User: A phenylalanine flanked by lysines and an arginine marks the site on my target, a Suppressor of forked domain-containing protein. How do substitutions affect a 70-residue minibinder against it?
Target: MEHSLTTGGPAAGDAARRLLERALATLPRRKHVKAISHAALLEFRLGSAERGRSVMEGVLRNYPKRLDLWSMYIDQEVKQGDDGRVRTLLERATSLALPPKKMKFLFRRWLEFEKAHGTEAQVAHVKQRALEFVQQQ
Starting binder: VSEEERRRVADLLGESPDADDDDDEEERRILREEAEDDDDDDYNEEGIMDLRRRMVQQSLLAIAVILSLL

Here is the predicted structure of the unmutated complex.
């Protein structure tokens, strides 16, 4: 093993960062988003929910129509237990112009959530939004 | 609200009698296809490069996870 095993120094941090950047540059395109989203899940679970949330927001900014990313983010916020955050996410996701098949699953998640965690008024709101979506098709 | 609109809303919300099994399979299919899709039309290289840079700056844990996926 080499003398460069001293950790915590600025030179060692720079070398690790450059190696990481080269490793990331070799990933196939389809793996970049998968790797980034997995890192967000680990931040929620093992690190900081705030950092995980920040990563998911960045990914969704770039890929706002990917249902798998929305589902992943909603799942993590449900596990955090803040009903207000979950409701805000579902409201945001259903306000985007996603394809109808994807919108179906978002509305179902939202209805299921409000039936379990919301009021009758909040359930009625989901149903009203679903009607508006159907009428716009 | 017309009867057709009520039917479409019920179908959308998974409240029709036959929705549960077929819809679960369709959701899994959509999620699988998105996760494995090589469709490059939606790939945003500049946006992904920016996100990678932010991740490197924000968490060594995230870096370690990304490396383990290589």
């Amino acid at each position: 093993m080499e003398h460069s095993l001293t950790t915590g120094g600025p030179a060692a941090g720079d070398a690790a960062r450059r190696l990481l950047e080269r490793a990331l540059a070799t990933l196939p395109r389809r793996k970049h988003v998968k790797a980034i989203s997995h890192a967000a899940l680990l931040e929620f679970r093992l690190g900081s929910a705030e950092r995980g949330r920040s990563v998911m927001e960045g990914v969704l900014r770039n890929y706002p129509k990917r249902l798998d990313l929305w589902s992943m983010y909603i799942d993590q916020e449900v596990k955090q237990g803040d009903d207000g955050r979950v409701r805000t996410l579902l409201e945001r996701a259903t306000s985007l112009a996603l394809p109808p098949k994807k919108m179906k699953f978002l509305f179902r998640r939202w209805l299921e959530f409000e039936k379990a965690h919301g009021t009758e008024a909040q359930v009625a709101h989901v149903k009203q939004r679903a009607l508006e979506f159907v009428q716009q098709q | 609200v017309s009867e057709e609109e009520r039917r479409r809303v019920a179908d959308l919300l998974g409240e029709s009698p036959d929705a549960d099994d077929d819809d679960d399979e369709e959701e899994r299919r959509i999620l699988r296809e998105e996760a494995e899709d090589d469709d490059d039309d939606d790939y945003n290289e500049e946006g992904i490069m920016d996100l990678r840079r932010r991740m490197v700056q924000q968490s060594l844990l995230a870096i370690a996870v990304i490396l383990s996926l290589l």

Reply: All structures and effects here come from computation, with no laboratory measurement. Each variant is compared with the parent sequence, the best design so far. Substitutions are always in the binder.

User: What about R8N+E15R+L51Q? Arg8 touches target Val134, Glu15 pairs with target Lys115, and Leu51 rests on target Ile36, Gly58 and Val59.

Reply: Predicted binding is much weaker, with no reliable pose. Charge reversal beside a lysine and a polar group on a hydrophobic patch are both plausible causes.

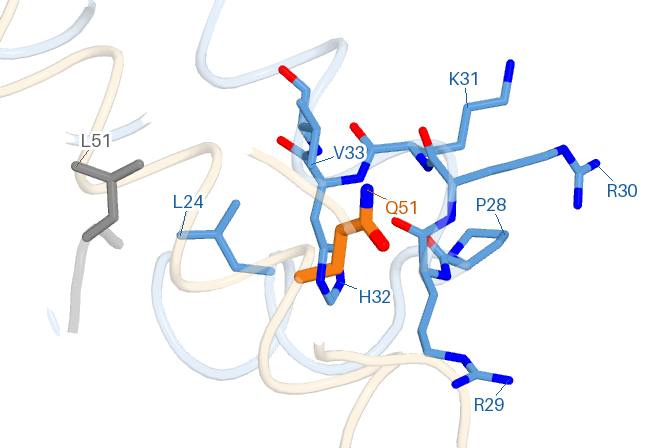
L51Q, overlaid on the parent's pose, near target Arg29, His32 and Val33; old side chains are gray, new ones orange and target residues blue. Each close-up shows one of several predicted models, with close polar atoms joined by dashes; the text follows the consensus of the predictions, so the two can differ.

User: And L61I+L69F? Leu61 contacts target Glu43 and Leu46, and Leu69 target Ala35 and His38.

Reply: The pair is predicted to be neutral. Both keep their partners, with Ile61 adding target Leu42 and Phe69 target Lys34. More contact need not mean a better design.

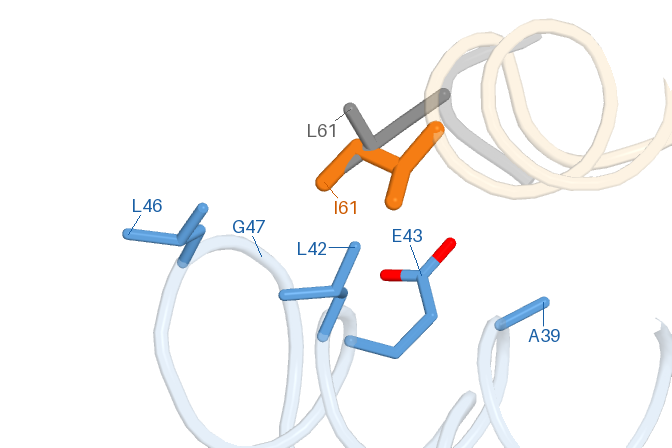
L61I with target Leu42, Glu43 and Leu46.

User: In R8K+L31I+Y43L, Arg8 starts on target Val134, Leu31 on target Leu67 and Asp68, and Tyr43 on target Arg29, hydrogen-bonding to His32.

Reply: Predicted affinity is about the same. Lys8 and Ile31 preserve their contacts. Leu43 loses its hold, but binder Asp41 picks up target Tyr63, perhaps compensating.

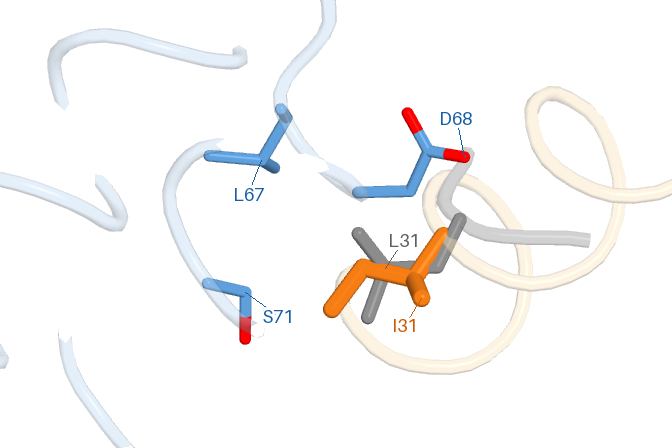
L31I with target Leu67, Asp68 and Ser71.

User: What of V9I+Y43L? Val9 nestles among target Ala130, Leu131 and Val134, and Tyr43 meets target Arg29 and His32.

Reply: This variant is predicted to bind worse and has no dependable pose. Since Y43L was tolerated in other company, suspicion falls on isoleucine crowding position 9.

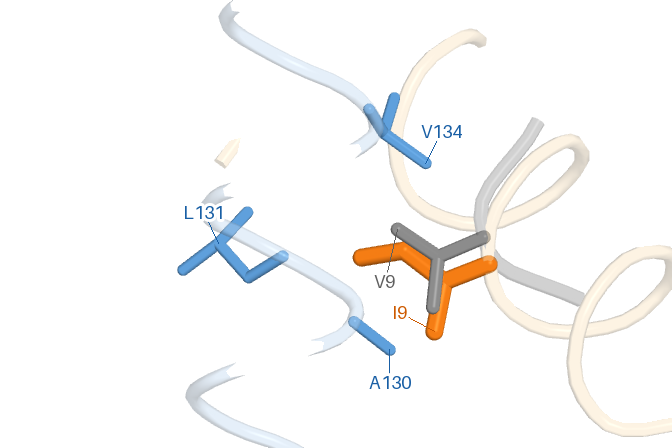
V9I with target Ala130, Leu131 and Val134.

User: How about A35V+Y43F+L51I? Ala35 grazes target Arg66 and Asp68, Tyr43 bonds to target His32, and Leu51 covers target Ile36, Gly58 and Val59.

Reply: Predicted affinity is lower, and the binder's placement is uncertain. Valine and isoleucine branch close to the backbone and may suit these helices poorly, while phenylalanine lacks tyrosine's hydroxyl.

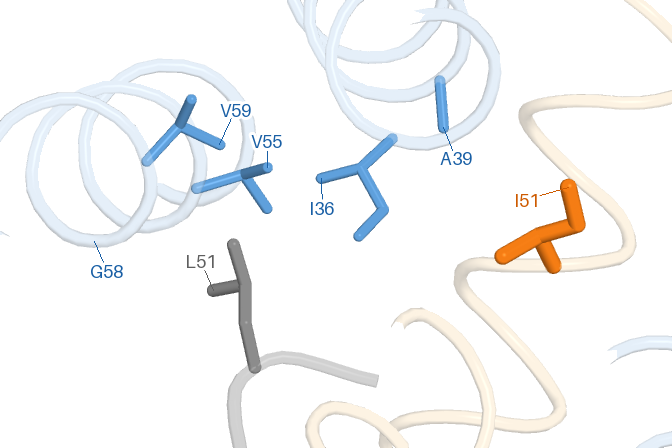
L51I, overlaid on the parent's pose, with target Ile36, Gly58 and Val59.

User: Consider V9W+D23E+E34D. Val9 sits by target Ala130, and Asp23 pairs with target Lys104 and Arg108. Glu34 pairs with target Lys102 and hydrogen-bonds to the backbone of target Leu67 and Asp68.

Reply: These are predicted to be strongly deleterious, leaving no trustworthy pose. Tryptophan may be too large, and the acids, though still negative, change their reach.

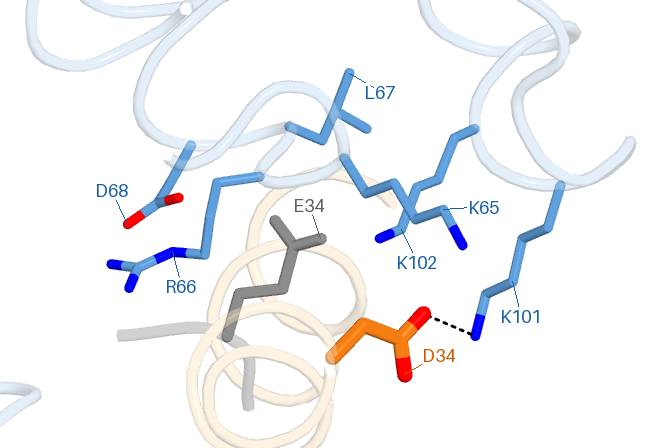
E34D with target Arg66, Leu67, Asp68 and Lys102.

User: And I30F+L61I? Ile30 leans on target Phe105, and Leu61 on target Glu43 and Leu46.

Reply: Predicted binding is essentially unchanged. Phe30 also reaches target Leu67, Lys101 and Lys102, but Ile61 only brushes target Ala39, and binder Asp23 loses target Lys104. Gains and losses may cancel.

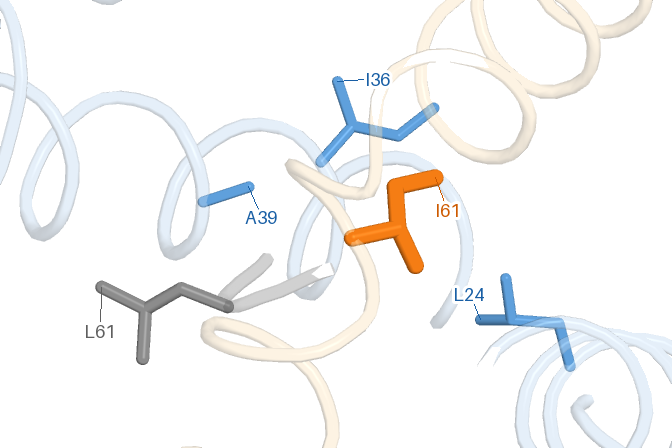
L61I, with the old binder overlaid on the new pose, near target Leu24, Ile36 and Ala39.

User: What does E15R+E26S do? Glu15 forms a salt bridge with target Lys115, and Glu26 with target Lys104 while touching Phe105.

Reply: It is predicted to bind far more weakly, without a credible pose. Both substitutions remove acids facing lysines, so lost charge pairing is a likely cause.

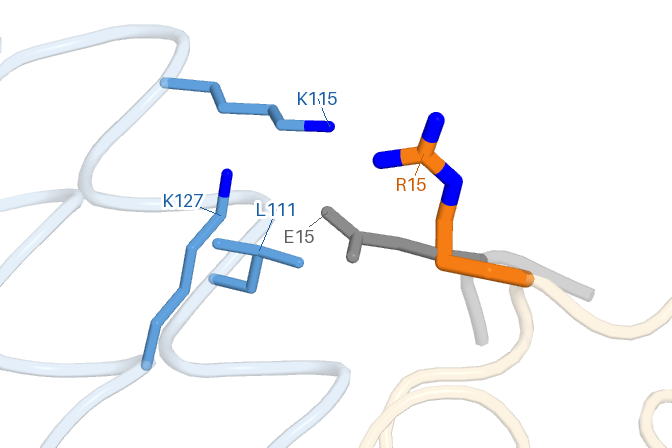
E15R with target Leu111, Lys115 and Lys127.

User: Take V1A+R52L. Val1 touches target Leu131. Arg52 lies on target Leu24 and Ile36, hydrogen-bonding to His32 and the Leu24 backbone.

Reply: Predicted affinity is much higher, and this becomes the parent sequence. Ala1 keeps its contact, and Leu52 fits against target Leu24, His32 and Ile36. Binder Met49 and Val56 also gain target Leu24. Leucine probably suits this largely nonpolar patch better than a charge does, though V1A may contribute.

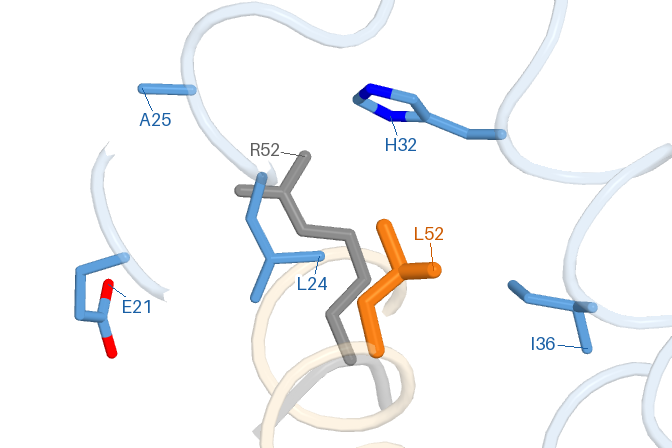
R52L with target Leu24, His32 and Ile36.

User: What about Y43T+R53K+L70R? Tyr43 bonds to target His32, Arg53 pairs with target Glu21, and Leu70 contacts target Ala23, Thr26 and Leu27.

Reply: The variant is predicted to bind much worse. Thr43 and Arg70 have no lasting contacts, and Lys53 hardly reaches target Glu21. A charge may be unwelcome on the mostly nonpolar surface that held Leu70.

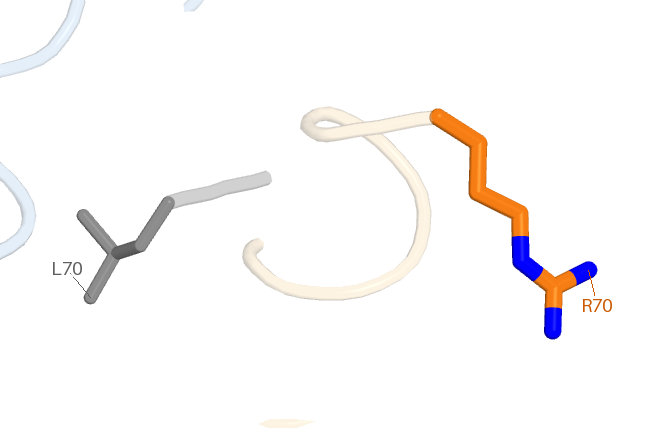
L70R, with the old binder overlaid on the new pose and no target residue close enough to draw.

User: And L51Y+L69F? Leu51 lies over target Ile36, Gly58 and Val59, and Leu69 on target Ala35.

Reply: Predicted binding is far weaker, and neither ring finds a stable contact. L69F was tolerated earlier, so the likelier problem is tyrosine overfilling the space at 51.

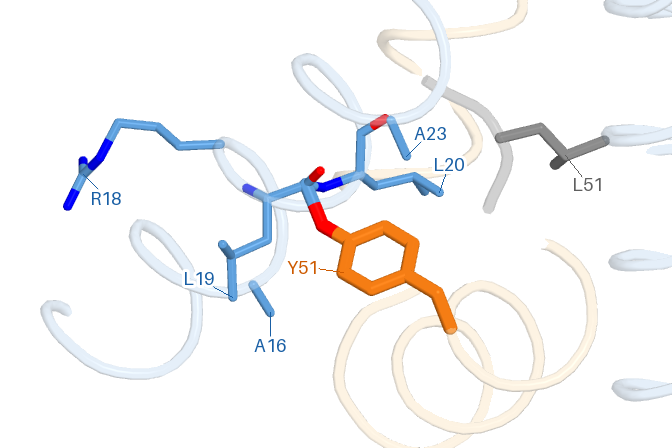
L51Y, with the old binder overlaid on the new pose, near target Leu19, Leu20 and Ala23.

User: How does E36N+Q58R+L69F fare? Glu36 has no consistent partner, Gln58 skims target Arg51, and Leu69 touches target Ala35.

Reply: It is predicted to be beneficial and becomes the parent sequence. Asn36 stays free, Arg58 lies along target Arg51 and hydrogen-bonds to Ser54, and Phe69 spans target Lys31, Lys34, Ala35 and His38. Binder Asp38 also pairs with target Lys34. These additions may explain the gain, but L69F's mixed history argues against crediting it alone.

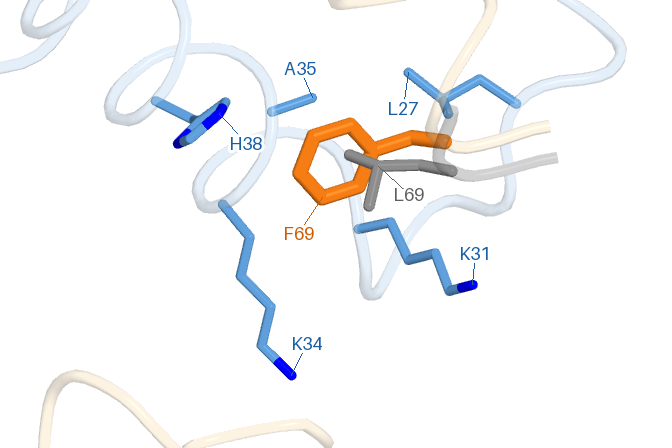
L69F with target Lys31, Lys34, Ala35 and His38.

User: Now A1L+L13S+E26D? Ala1 touches target Leu131, and Leu13 target Phe107, Leu111, Lys127 and Ala130. Glu26 bridges target Lys101 and Lys104.

Reply: This one is predicted to bind more weakly. Leu1 keeps its partner, but Ser13 retains only target Leu111, and Asp26 scarcely reaches target Lys101. The shorter side chains probably leave a hydrophobic gap and unpaired charges.

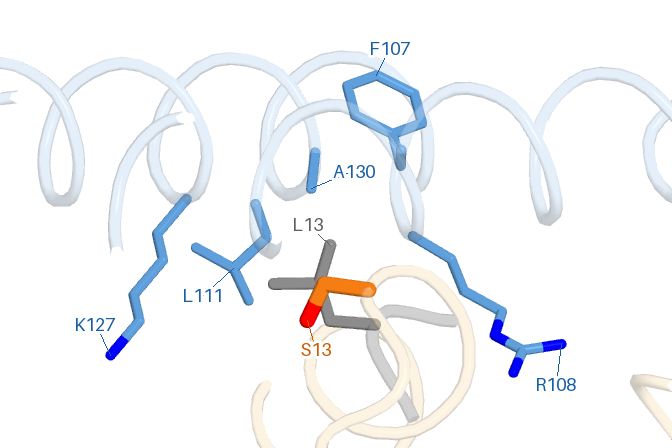
L13S with target Phe107, Leu111, Lys127 and Ala130.

User: What of E27V+L52F+R53A? Glu27 touches target Phe105, Leu52 target Leu24, His32 and Ile36, and Arg53 pairs with target Glu21.

Reply: Predicted affinity is much lower. Val27 adds target Lys101 and Phe52 adds target Ala35, but the salt bridge at 53 disappears, and binder Glu26 and Ile30 leave target Phe105. Those losses may outweigh the extra packing.

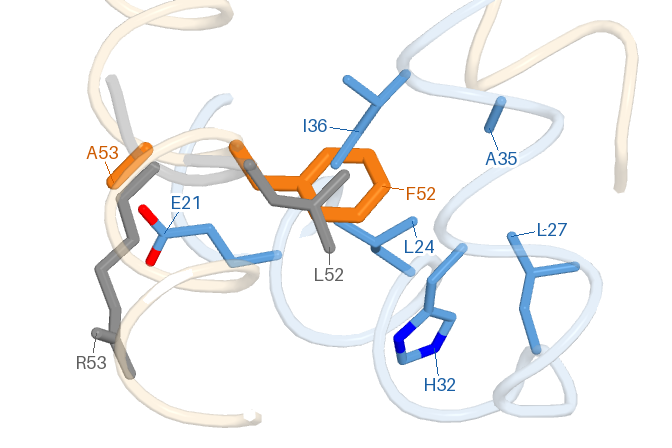
L52F and R53A with target Glu21, Leu24, His32 and Ile36.

User: And D11I+L61H? Asp11's backbone bonds to target Arg108, and Leu61 contacts target Leu42 and Glu43.

Reply: The pair is predicted to be highly deleterious. Ile11 keeps the backbone bond, and His61 touches target Leu42 and Leu46. Binder Arg58 loses its packing on target Arg51, but the contacts don't clearly explain so large a drop.

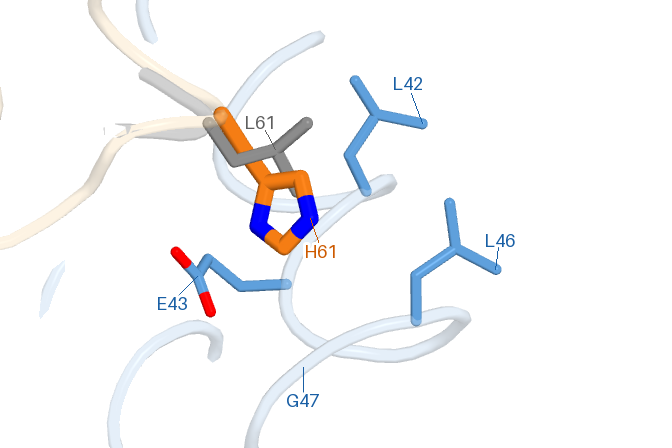
L61H with target Leu42, Glu43 and Leu46.

User: What happens with E5S+V65A? Glu5 rests on target Gln135, and Val65 on target His38 and Ala39.

Reply: Predicted binding is much weaker. Ser5 only grazes the target, and Ala65 trades target His38 for Leu42. Both smaller side chains may fill the interface less well.

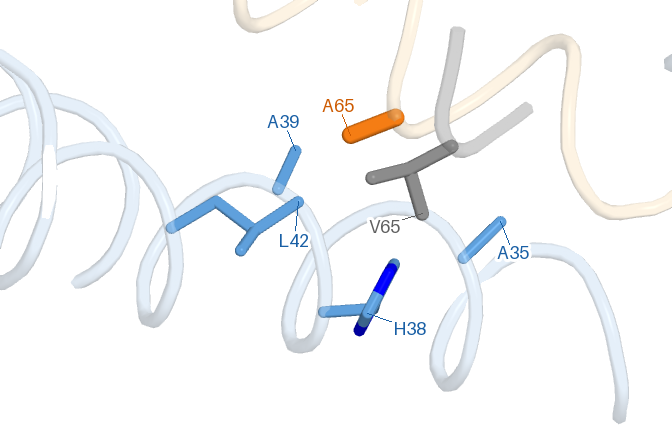
V65A with target His38, Ala39 and Leu42.

User: How about L52K+V56L+L70F? Leu52 contacts target Leu24, His32 and Ile36, Val56 target Leu24, and Leu70 target Thr26 and Leu27.

Reply: It is predicted to bind far worse. Lys52 hydrogen-bonds to target His32 but loses Ile36, Leu56 shifts to target Arg17, Leu20 and Glu21, and Phe70 makes no sustained contact. Like arginine, lysine at 52 may be too polar for this patch.

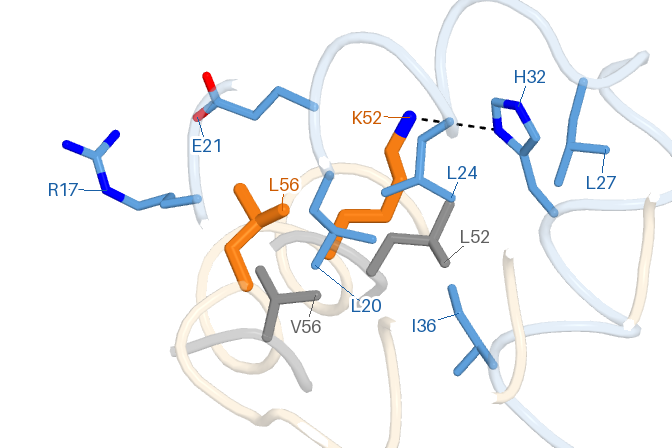
L52K and V56L with target Leu20, Leu24, His32 and Ile36.

User: And E34N+A35L+A62M? Glu34 holds target Lys102 and the Leu67 and Asp68 backbone. Ala35 lightly touches target Lys34, Arg66 and Asp68, and Ala62 target Glu43.

Reply: Predicted affinity is far lower. Asn34 keeps only packing on target Leu67, Leu35 remains marginal, and Met62 meets target Ala39 and Glu43. Losing Glu34's salt bridge and hydrogen bonds is the likeliest cause, consistent with the E34D variant.

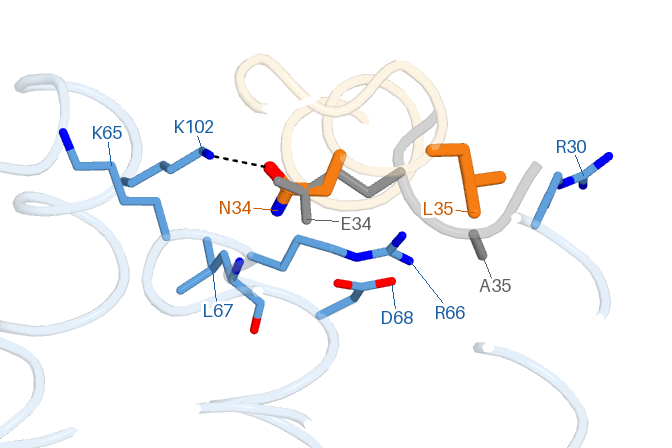
E34N and A35L with target Arg66, Leu67, Asp68 and Lys102.

User: Which design comes out best, and what does this target want?

Reply: The best carries V1A+E36N+R52L+Q58R+L69F. It is predicted to bind much more tightly than the start, with a confidently modelled interface.
Final binder: ASEEERRRVADLLGESPDADDDDDEEERRILREEANDDDDDDYNEEGIMDLLRRMVQRSLLAIAVILSFL

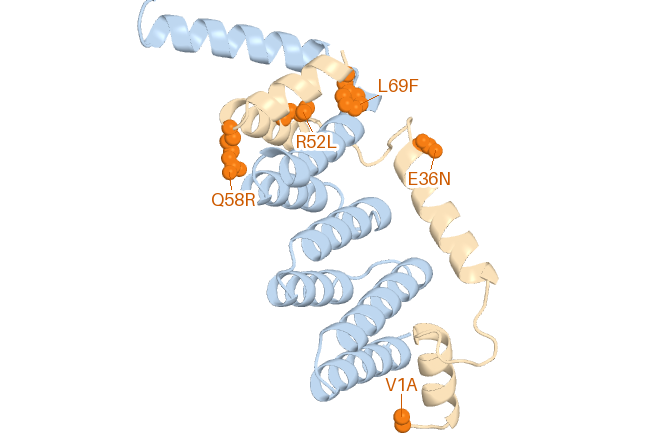
The final complex, with the target pale blue, the binder pale orange and side chains that differ from the start as orange spheres.

The predictions favor medium-sized hydrophobic side chains on the target's nonpolar patches. Binder Val9, Leu12 and Leu13 cover the region around target Phe107 and Ala130, while binder Leu51 and Leu52 gather around target Ile36. Binder Val65 and Phe69 lie on target His38, and binder Leu70 on target Leu27.

They also favor acids facing the target's basic residues: binder Glu15 at target Lys115, and binder Asp23, Glu26 and Glu34 at the lysines and arginine around target Phe105. Glu34 appears to need both its length and its charge. Binder Arg53 supplies the opposite pairing, with target Glu21.

The predictions disfavor removing or shortening those acids, enlarging 9, replacing Leu51, shrinking 13 or 65, and putting positive charge at 52 or 70. Similar side chains seem tolerated at 8, 31 and 61, as does phenylalanine at 30. Because every variant combines substitutions, each preference for a single position remains an inference.